# Substitutions in a nanobody against an arginine transporter

The target was an arginine transporter from Alphaproteobacteria.

Target sequence: MKTFAFAAALAVFSVPVIEAHAGPIESACLRSDRPGASRGLCGCIQNAADLTLTRGDQKQAARFFRDPHEAQEVRQSDRRRDAAFWERYRRFGATAEAFCS

Starting nanobody, numbered sequentially along the chain: EVQLVESGGGLVQAGGSLRLFCAASGFTLSIYDTAWLRQAPGKRREWVAYITYDGSTYTADSVRDRFTISRDNAKNTVSLQMNSLKPEDTAIYFCAAGRMLIPDPGEPYLLGAHWGQGTQVTVSS

The two are predicted to dock like this:
Amino acid sequence: MKTFAFAAALAVFSVPVIEAHAGPIESACLRSDRPGASRGLCGCIQNAADLTLTRGDQKQAARFFRDPHEAQEVRQSDRRRDAAFWERYRRFGATAEAFCS
Amino acid sequence: EVQLVESGGGLVQAGGSLRLFCAASGFTLSIYDTAWLRQAPGKRREWVAYITYDGSTYTADSVRDRFTISRDNAKNTVSLQMNSLKPEDTAIYFCAAGRMLIPDPGEPYLLGAHWGQGTQVTVSS
Repeated sequence: MKTFAFAAALAVFSVPVIEAHAGPIESACLRSDRPGASRGLCGCIQNAADLTLTRGDQKQAARFFRDPHEAQEVRQSDRRRDAAFWERYRRFGATAEAFCS
Repeated sequence: EVQLVESGGGLVQAGGSLRLFCAASGFTLSIYDTAWLRQAPGKRREWVAYITYDGSTYTADSVRDRFTISRDNAKNTVSLQMNSLKPEDTAIYFCAAGRMLIPDPGEPYLLGAHWGQGTQVTVSS
């Protein structure tokens, strides 16, 4: 009679993504399989990114942790948009080196 | 104790070759990003080549066809093969190993880096 009350209602709630979310730089850093990556270091790099890069910039920069050759492709571009990104990226790198070392 | 020690520097005639070595003790280079940099008299320090923890290599445009970085995990060393040397290659060459390298074709950033003392390379004509 009440044998179907297997608490299926608990499965309706999805796990909040907020608890699992790191910013794109922190996520790429932690997932790089890099032995030097730690939550402290990767979080510090993300803070540097938040101070210097737009959200779209951070998605592009996250790809560099996976494939550094892409940094050369962005550098070699003559398009005005890519040049502006490069200026922000240099500030990001200098900030991270200064505060995350 | 953590150390990086460069060796292999010296005097060589233009057109010659040298091989530099960077040996680590107290930590494992294969899990670090390692770079060679150089500083000529009166000039800013500049990067020359780097090798990431996963073995990918990158070389500055000015030396790309002449210099090759490599790593020997069994010996815990990184080396720089320098061919077709020119007088403008004269500099102190430094090895640095960082926990994290932020890629930049112009100037990579090394976080938490250990630095060697440097080795002199002099190229005479």

Every structure here, and every gain, loss or tie in binding, is a computational estimate rather than a measurement.

Trial 1. I'd call Tyr58Leu + Leu111Trp a predicted loser against the starting design. The binder's Tyr58, in CDR2, had rested on target Pro68 and His69, and Leu111, in CDR3, on target Ile45, Ala96, Glu97 and Cys100. The variant could not be placed reliably. Tryptophan may have been too bulky, but either substitution could have been responsible.

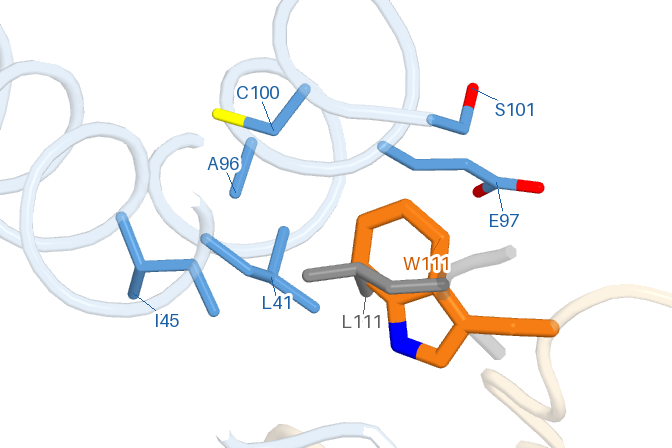
Leu111Trp near target Leu41, Ile45, Ala96 and Cys100, with the old side chain gray, the new one orange and target residues blue. Only one of the repeated predictions is pictured each time, with dashes for its possible hydrogen bonds; the discussion ignores those that don't recur across predictions.

Trial 2. Introducing Tyr109Lys + Leu110Glu into CDR3 lowered the predicted affinity. Tyr109 had covered target Gly93, Ala94 and Glu97, while Leu110 only grazed that glutamate. No dependable pose emerged, though new charges may have been a poor match for this patch, particularly one acid beside another.

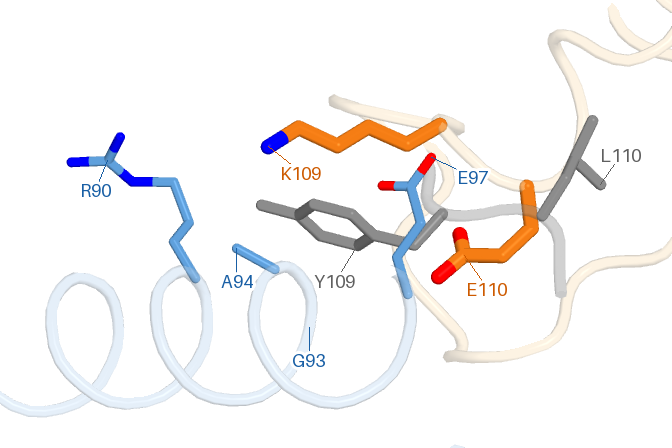
Tyr109Lys + Leu110Glu with target Arg90, Gly93, Ala94 and Glu97.

Trial 3. Introduced into CDR3, Pro103Ile + Tyr109Phe was a setback for modelled binding. Pro103 had sat against target Phe64 and Pro68, its backbone hydrogen-bonded to target Tyr89. Proline's rigid ring may have shaped the loop, but the variant's placement was uncertain, and Tyr109 lost its hydroxyl at the same time.

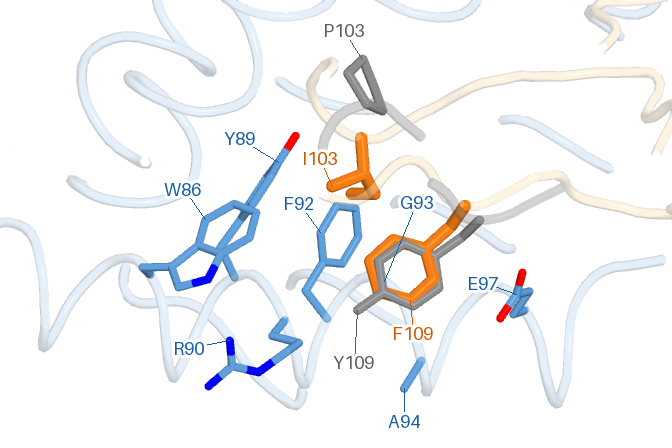
Pro103Ile + Tyr109Phe with target Trp86, Tyr89, Phe92 and Glu97.

Trial 4. The Tyr53Arg variant was predicted to be a worse binder than the running best. This CDR2 tyrosine had leaned on target Arg34. Swapping an aromatic partner for a second positive charge plausibly caused repulsion, although there was no trustworthy pose to confirm it.

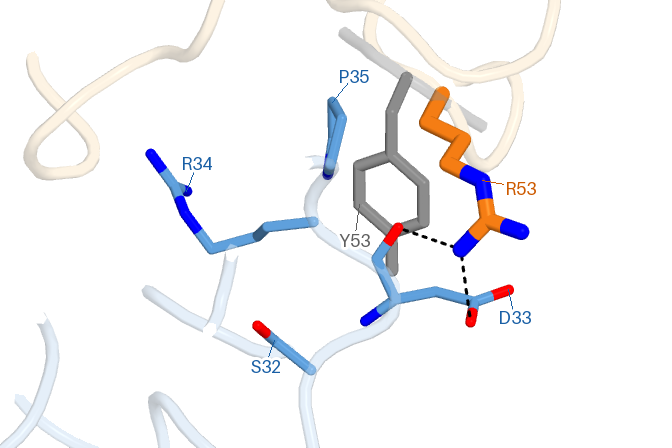
Tyr53Arg with target Ser32, Asp33, Arg34 and Pro35.

Trial 5. I'd call Ile102Trp + Asp104Trp a heavy loser for predicted binding. In CDR3, Ile102 had nestled against target Phe65 and Phe92, while Asp104 skimmed target Arg75, Tyr89 and Arg90. The variant found no convincing placement, perhaps because two large rings overcrowded the site.

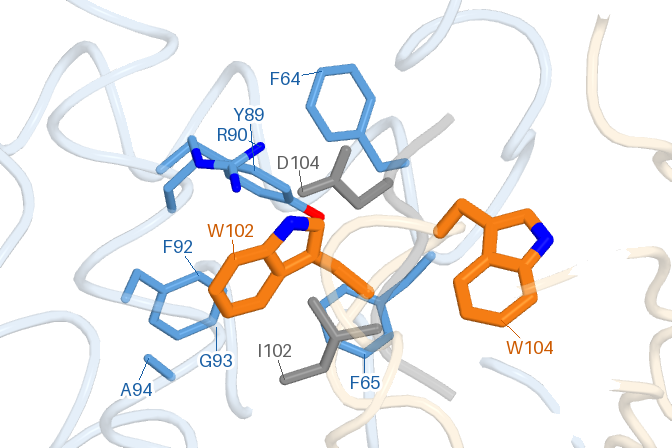
Ile102Trp + Asp104Trp laid onto the earlier design's pose, with target Phe65, Tyr89, Arg90 and Phe92.

Trial 6. Introducing Leu111Val raised the computed affinity, and this variant became the running best. Valine kept target Ala96 and Cys100 but traded Ile45 and Glu97 for Leu41, which the binder's Met100 released. The backbone of binder Leu110 also gained a hydrogen bond to target Glu97. The shorter side chain probably let this stretch of CDR3 settle closer.

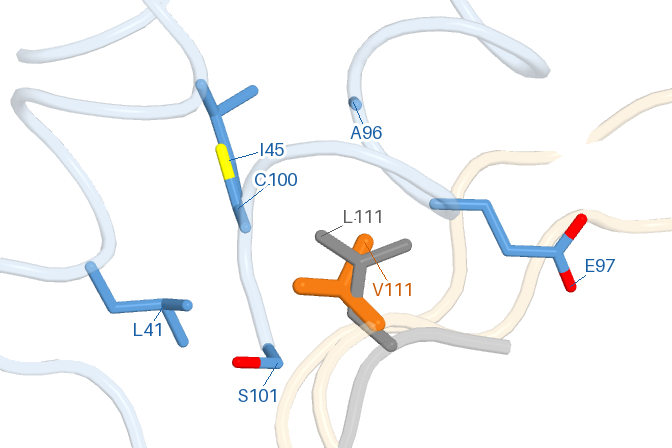
Leu111Val with target Leu41, Ile45, Ala96, Glu97 and Cys100.

Trial 7. Added to that binder, Met100Tyr + Gly106Asp was a predicted improvement, and both CDR3 substitutions were carried forward. Tyrosine touched the same target residues as methionine had: Cys29, Arg34, Ile45 and Phe65. Gly106 had made no lasting contact, whereas aspartate formed salt bridges with target Arg75 and Arg90. The gain could have come from charge pairing, fuller packing by the ring, or both.

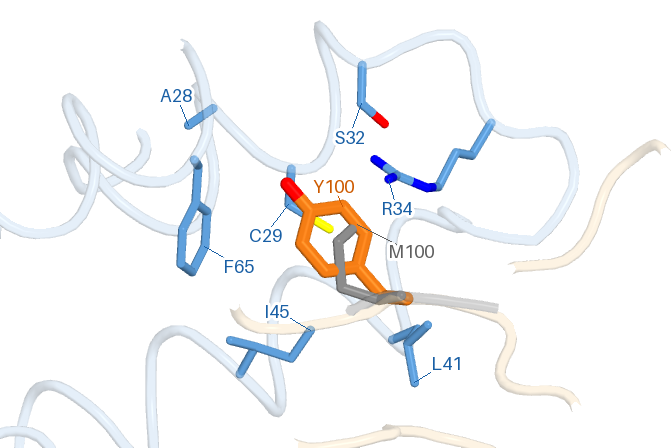
Met100Tyr with target Cys29, Arg34, Ile45 and Phe65.

Trial 8. The Arg99Phe + Asp106Thr variant was modelled as a far worse binder than the running best. In CDR3, Arg99 had touched target Gly36 and Leu41 and hydrogen-bonded to the backbone of target Ser101. The binder shifted, and Phe99 took over the patch used by its neighbour Tyr100. Threonine, being uncharged, lost the salt bridges and merely brushed target Arg75.

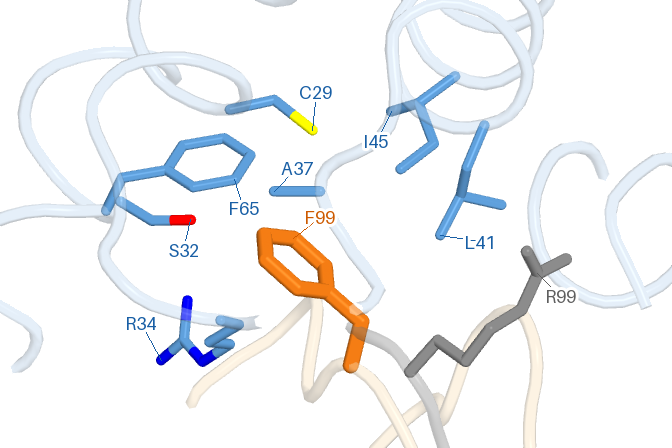
Arg99Phe with target Cys29, Arg34, Leu41, Ile45 and Phe65.

Trial 9. I'd call Ile102Asp a predicted loser by a wide margin. Isoleucine had lain against target Phe65, Tyr89 and Phe92, but aspartate kept only Tyr89, adding a hydrogen bond to it. The pose moved, bringing binder Arg99 near the like charge of target Arg34. Burying a carboxylate among aromatic rings was probably too costly.

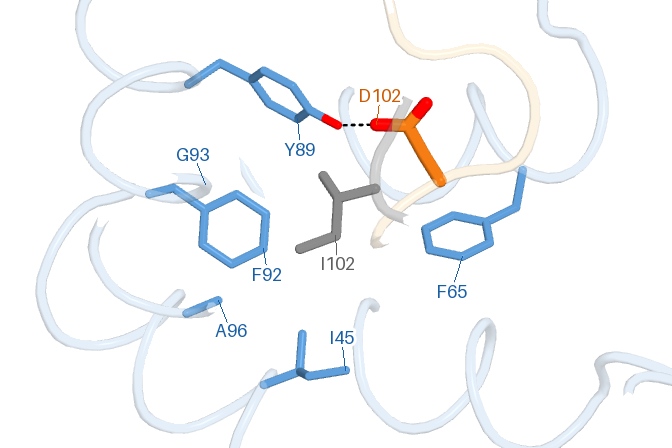
Ile102Asp with target Phe65, Tyr89 and Phe92.

Trial 10. Introducing Ile31Leu + Pro108Val raised the expected affinity, giving a new running best. Position 31, in CDR1, still rested on target Pro35, and position 108, in CDR3, still hardly reached target Glu97, so their own contacts did not explain the gain. Elsewhere, binder Asp33 added packing against target Arg34, and binder Tyr100 against target Ser32 and Ala37, while contacts with target Tyr89 and Gln72 were shed.

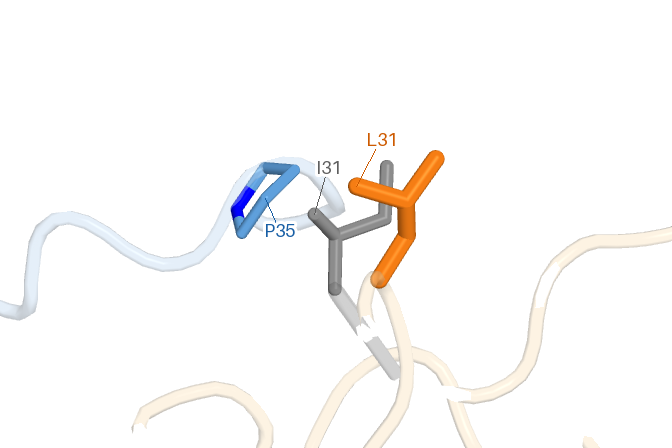
Ile31Leu with target Pro35.

Trial 11. Introduced into this binder, Tyr50Trp + Ile102Thr was a major setback for predicted binding. Position 50, in CDR2, lost its faint touch on target Pro68. Thr102 gave up target Phe65 and Phe92 and only grazed Tyr89 as the binder moved. This echoed trial 9 in suggesting that position 102 needed a nonpolar side chain, though the tryptophan may have contributed.

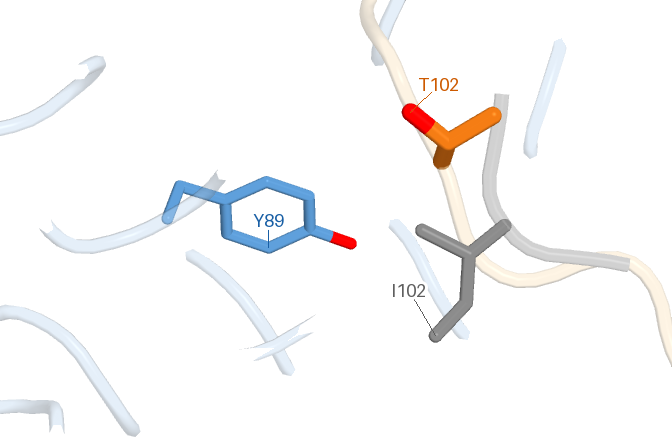
Ile102Thr with target Tyr89, the old binder laid onto the new pose.

Trial 12. The Tyr109Ile variant was computed to be about as good a binder as the running best, and was not kept. Isoleucine held on to target Gly93 and Glu97 but lost Ala94. Other contacts were traded: binder Ile102 gained target Ile45, for example, while binder Tyr58 left target Pro68 and His69. An aromatic ring seemed optional at 109.

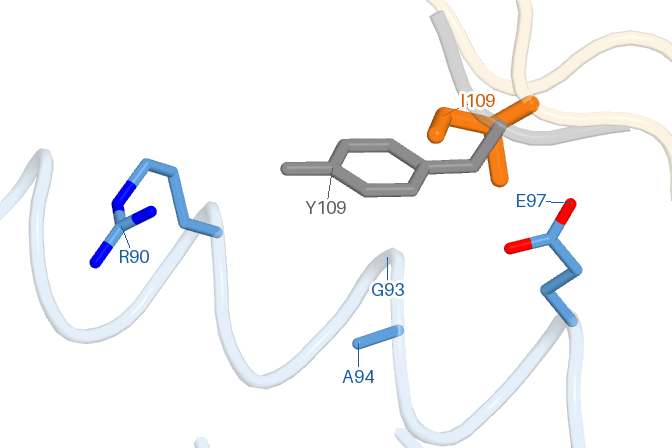
Tyr109Ile with target Gly93, Ala94 and Glu97.

Trial 13. I'd call Leu31Asp + Pro105Asp a loser for modelled binding. Asp31 stayed on target Pro35. In CDR3, Pro105 had pressed against target Arg75 and Trp86, and aspartate left the tryptophan while forming a salt bridge with the arginine, as did binder Asp104. The new ion pairs apparently could not repay the loss of two nonpolar side chains.

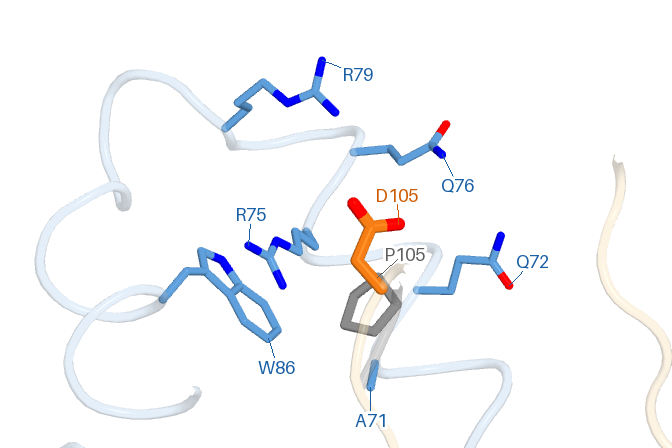
Pro105Asp with target Gln72, Arg75 and Trp86.

Trial 14. Introducing Ile102Met + Asp104Met sharply lowered the predicted affinity. Met102 retained target Phe65 and Phe92 and added Ala96, Met104 stayed on target Tyr89, and binder Glu107 gained a salt bridge with target Arg90. These contacts did not account for the drop. Ordering two flexible side chains, or losing an acid near target arginines, may have carried a cost.

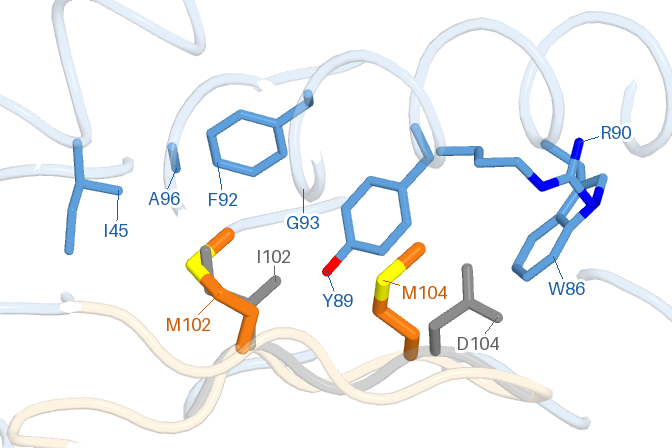
Ile102Met + Asp104Met with target Tyr89, Arg90, Phe92 and Ala96.

Trial 15. Made together, Arg99Met + Tyr100Phe was a large setback for computed binding. In a shifted pose, Met99 touched target Arg34 and Leu41 but lacked arginine's hydrogen bond to target Ser101. Phe100 lost the tyrosine's broad packing and made only a backbone hydrogen bond to target Arg34. As in trial 8, removing Arg99 may have let the loop slip.

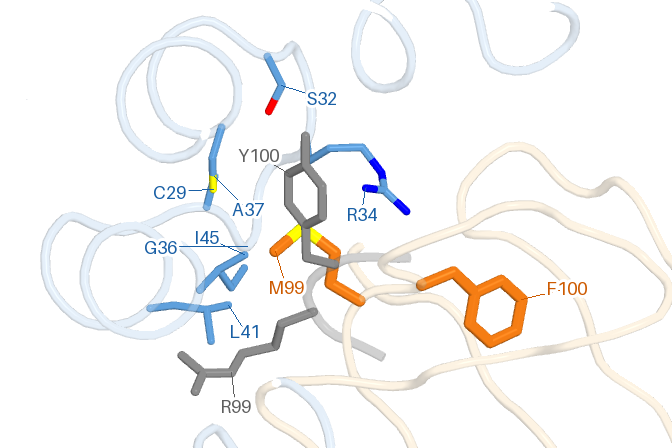
Arg99Met + Tyr100Phe with target Cys29, Arg34, Gly36 and Leu41.

Trial 16. The Leu31His + Tyr100Phe variant was predicted to bind about as well as the running best, which stayed unchanged. His31 remained on target Pro35, and Phe100 kept target Cys29, Arg34, Ile45 and Phe65, losing Ser32 and Ala37. The tyrosine hydroxyl thus looked dispensable, making Arg99Met the likelier problem in trial 15.

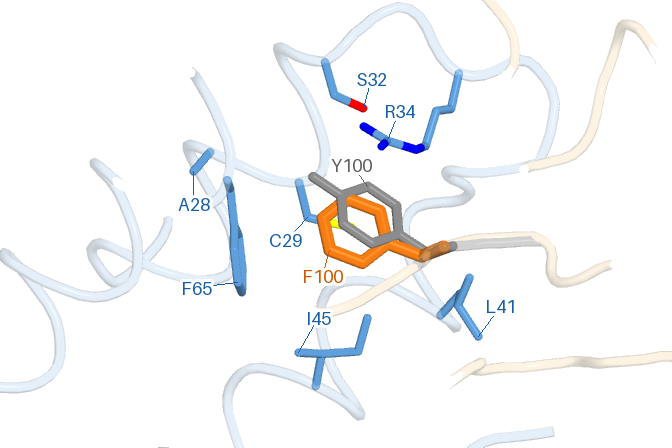
Tyr100Phe with target Cys29, Arg34, Ile45 and Phe65.

Trial 17. I'd call Tyr50Trp + Asp104Trp a big loser for predicted binding. Tyr50 had brushed target Pro68 and Asp104 had rested on target Tyr89, but neither tryptophan found a stable partner. Binder Tyr53 also lost its hydrogen bond to the backbone of target Ser32, and binder Tyr58 left target Pro68. The extra bulk may have disturbed the fit.

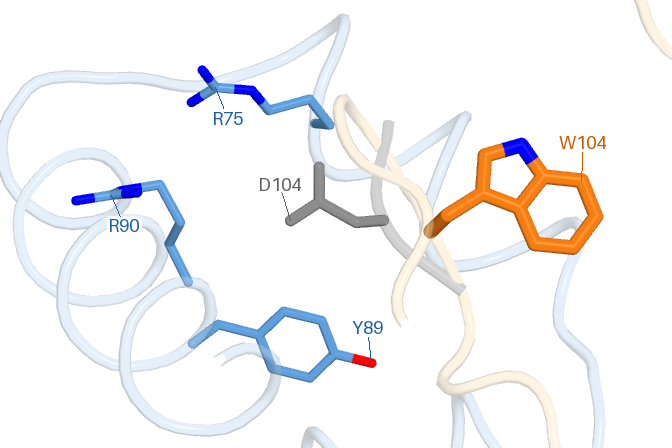
Asp104Trp with target Arg75, Tyr89 and Arg90.

The overall best design came from trial 10. It carried Ile31Leu + Met100Tyr + Gly106Asp + Pro108Val + Leu111Val and was predicted to bind far better than the start, with a confidently modelled interface.

Final sequence: EVQLVESGGGLVQAGGSLRLFCAASGFTLSLYDTAWLRQAPGKRREWVAYITYDGSTYTADSVRDRFTISRDNAKNTVSLQMNSLKPEDTAIYFCAAGRYLIPDPDEVYLVGAHWGQGTQVTVSS

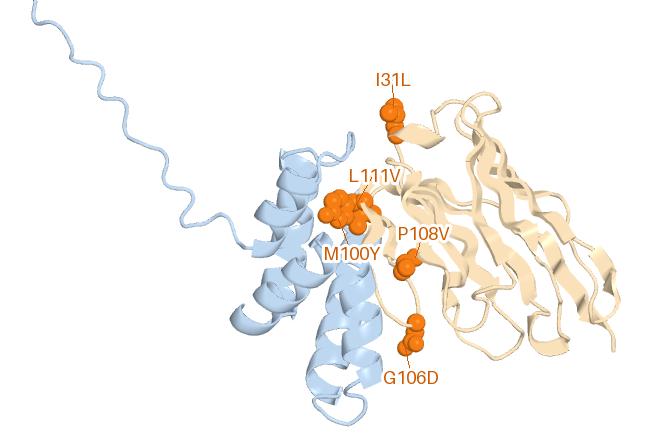
The whole final complex, with the target pale blue, the binder pale orange and side chains that differ from the start as orange spheres.

Against this target, the predictions favored a closely fitted, largely nonpolar CDR3. That meant tyrosine or phenylalanine at binder position 100, isoleucine at 102 against target Phe65 and Phe92, and valine over leucine at 111. Arginine at 99 appeared to hold the loop in place, and either tyrosine or isoleucine served at 109. Prolines at 103 and 105 and aspartates at 104 and 106 looked worth keeping, although they were only tested in paired substitutions, and the salt bridges of Asp106 were not among the final model's main contacts.

Outside CDR3, the favored binder met target Arg34 with its own Asp33 and Tyr53, target Pro35 with Leu31, and target Pro68 and His69 with Tyr58. The predictions argued against a positive charge at binder position 53 and a polar or charged residue at 102. They also disfavored every variant that replaced Arg99 or put tryptophan at 50, 102, 104 or 111.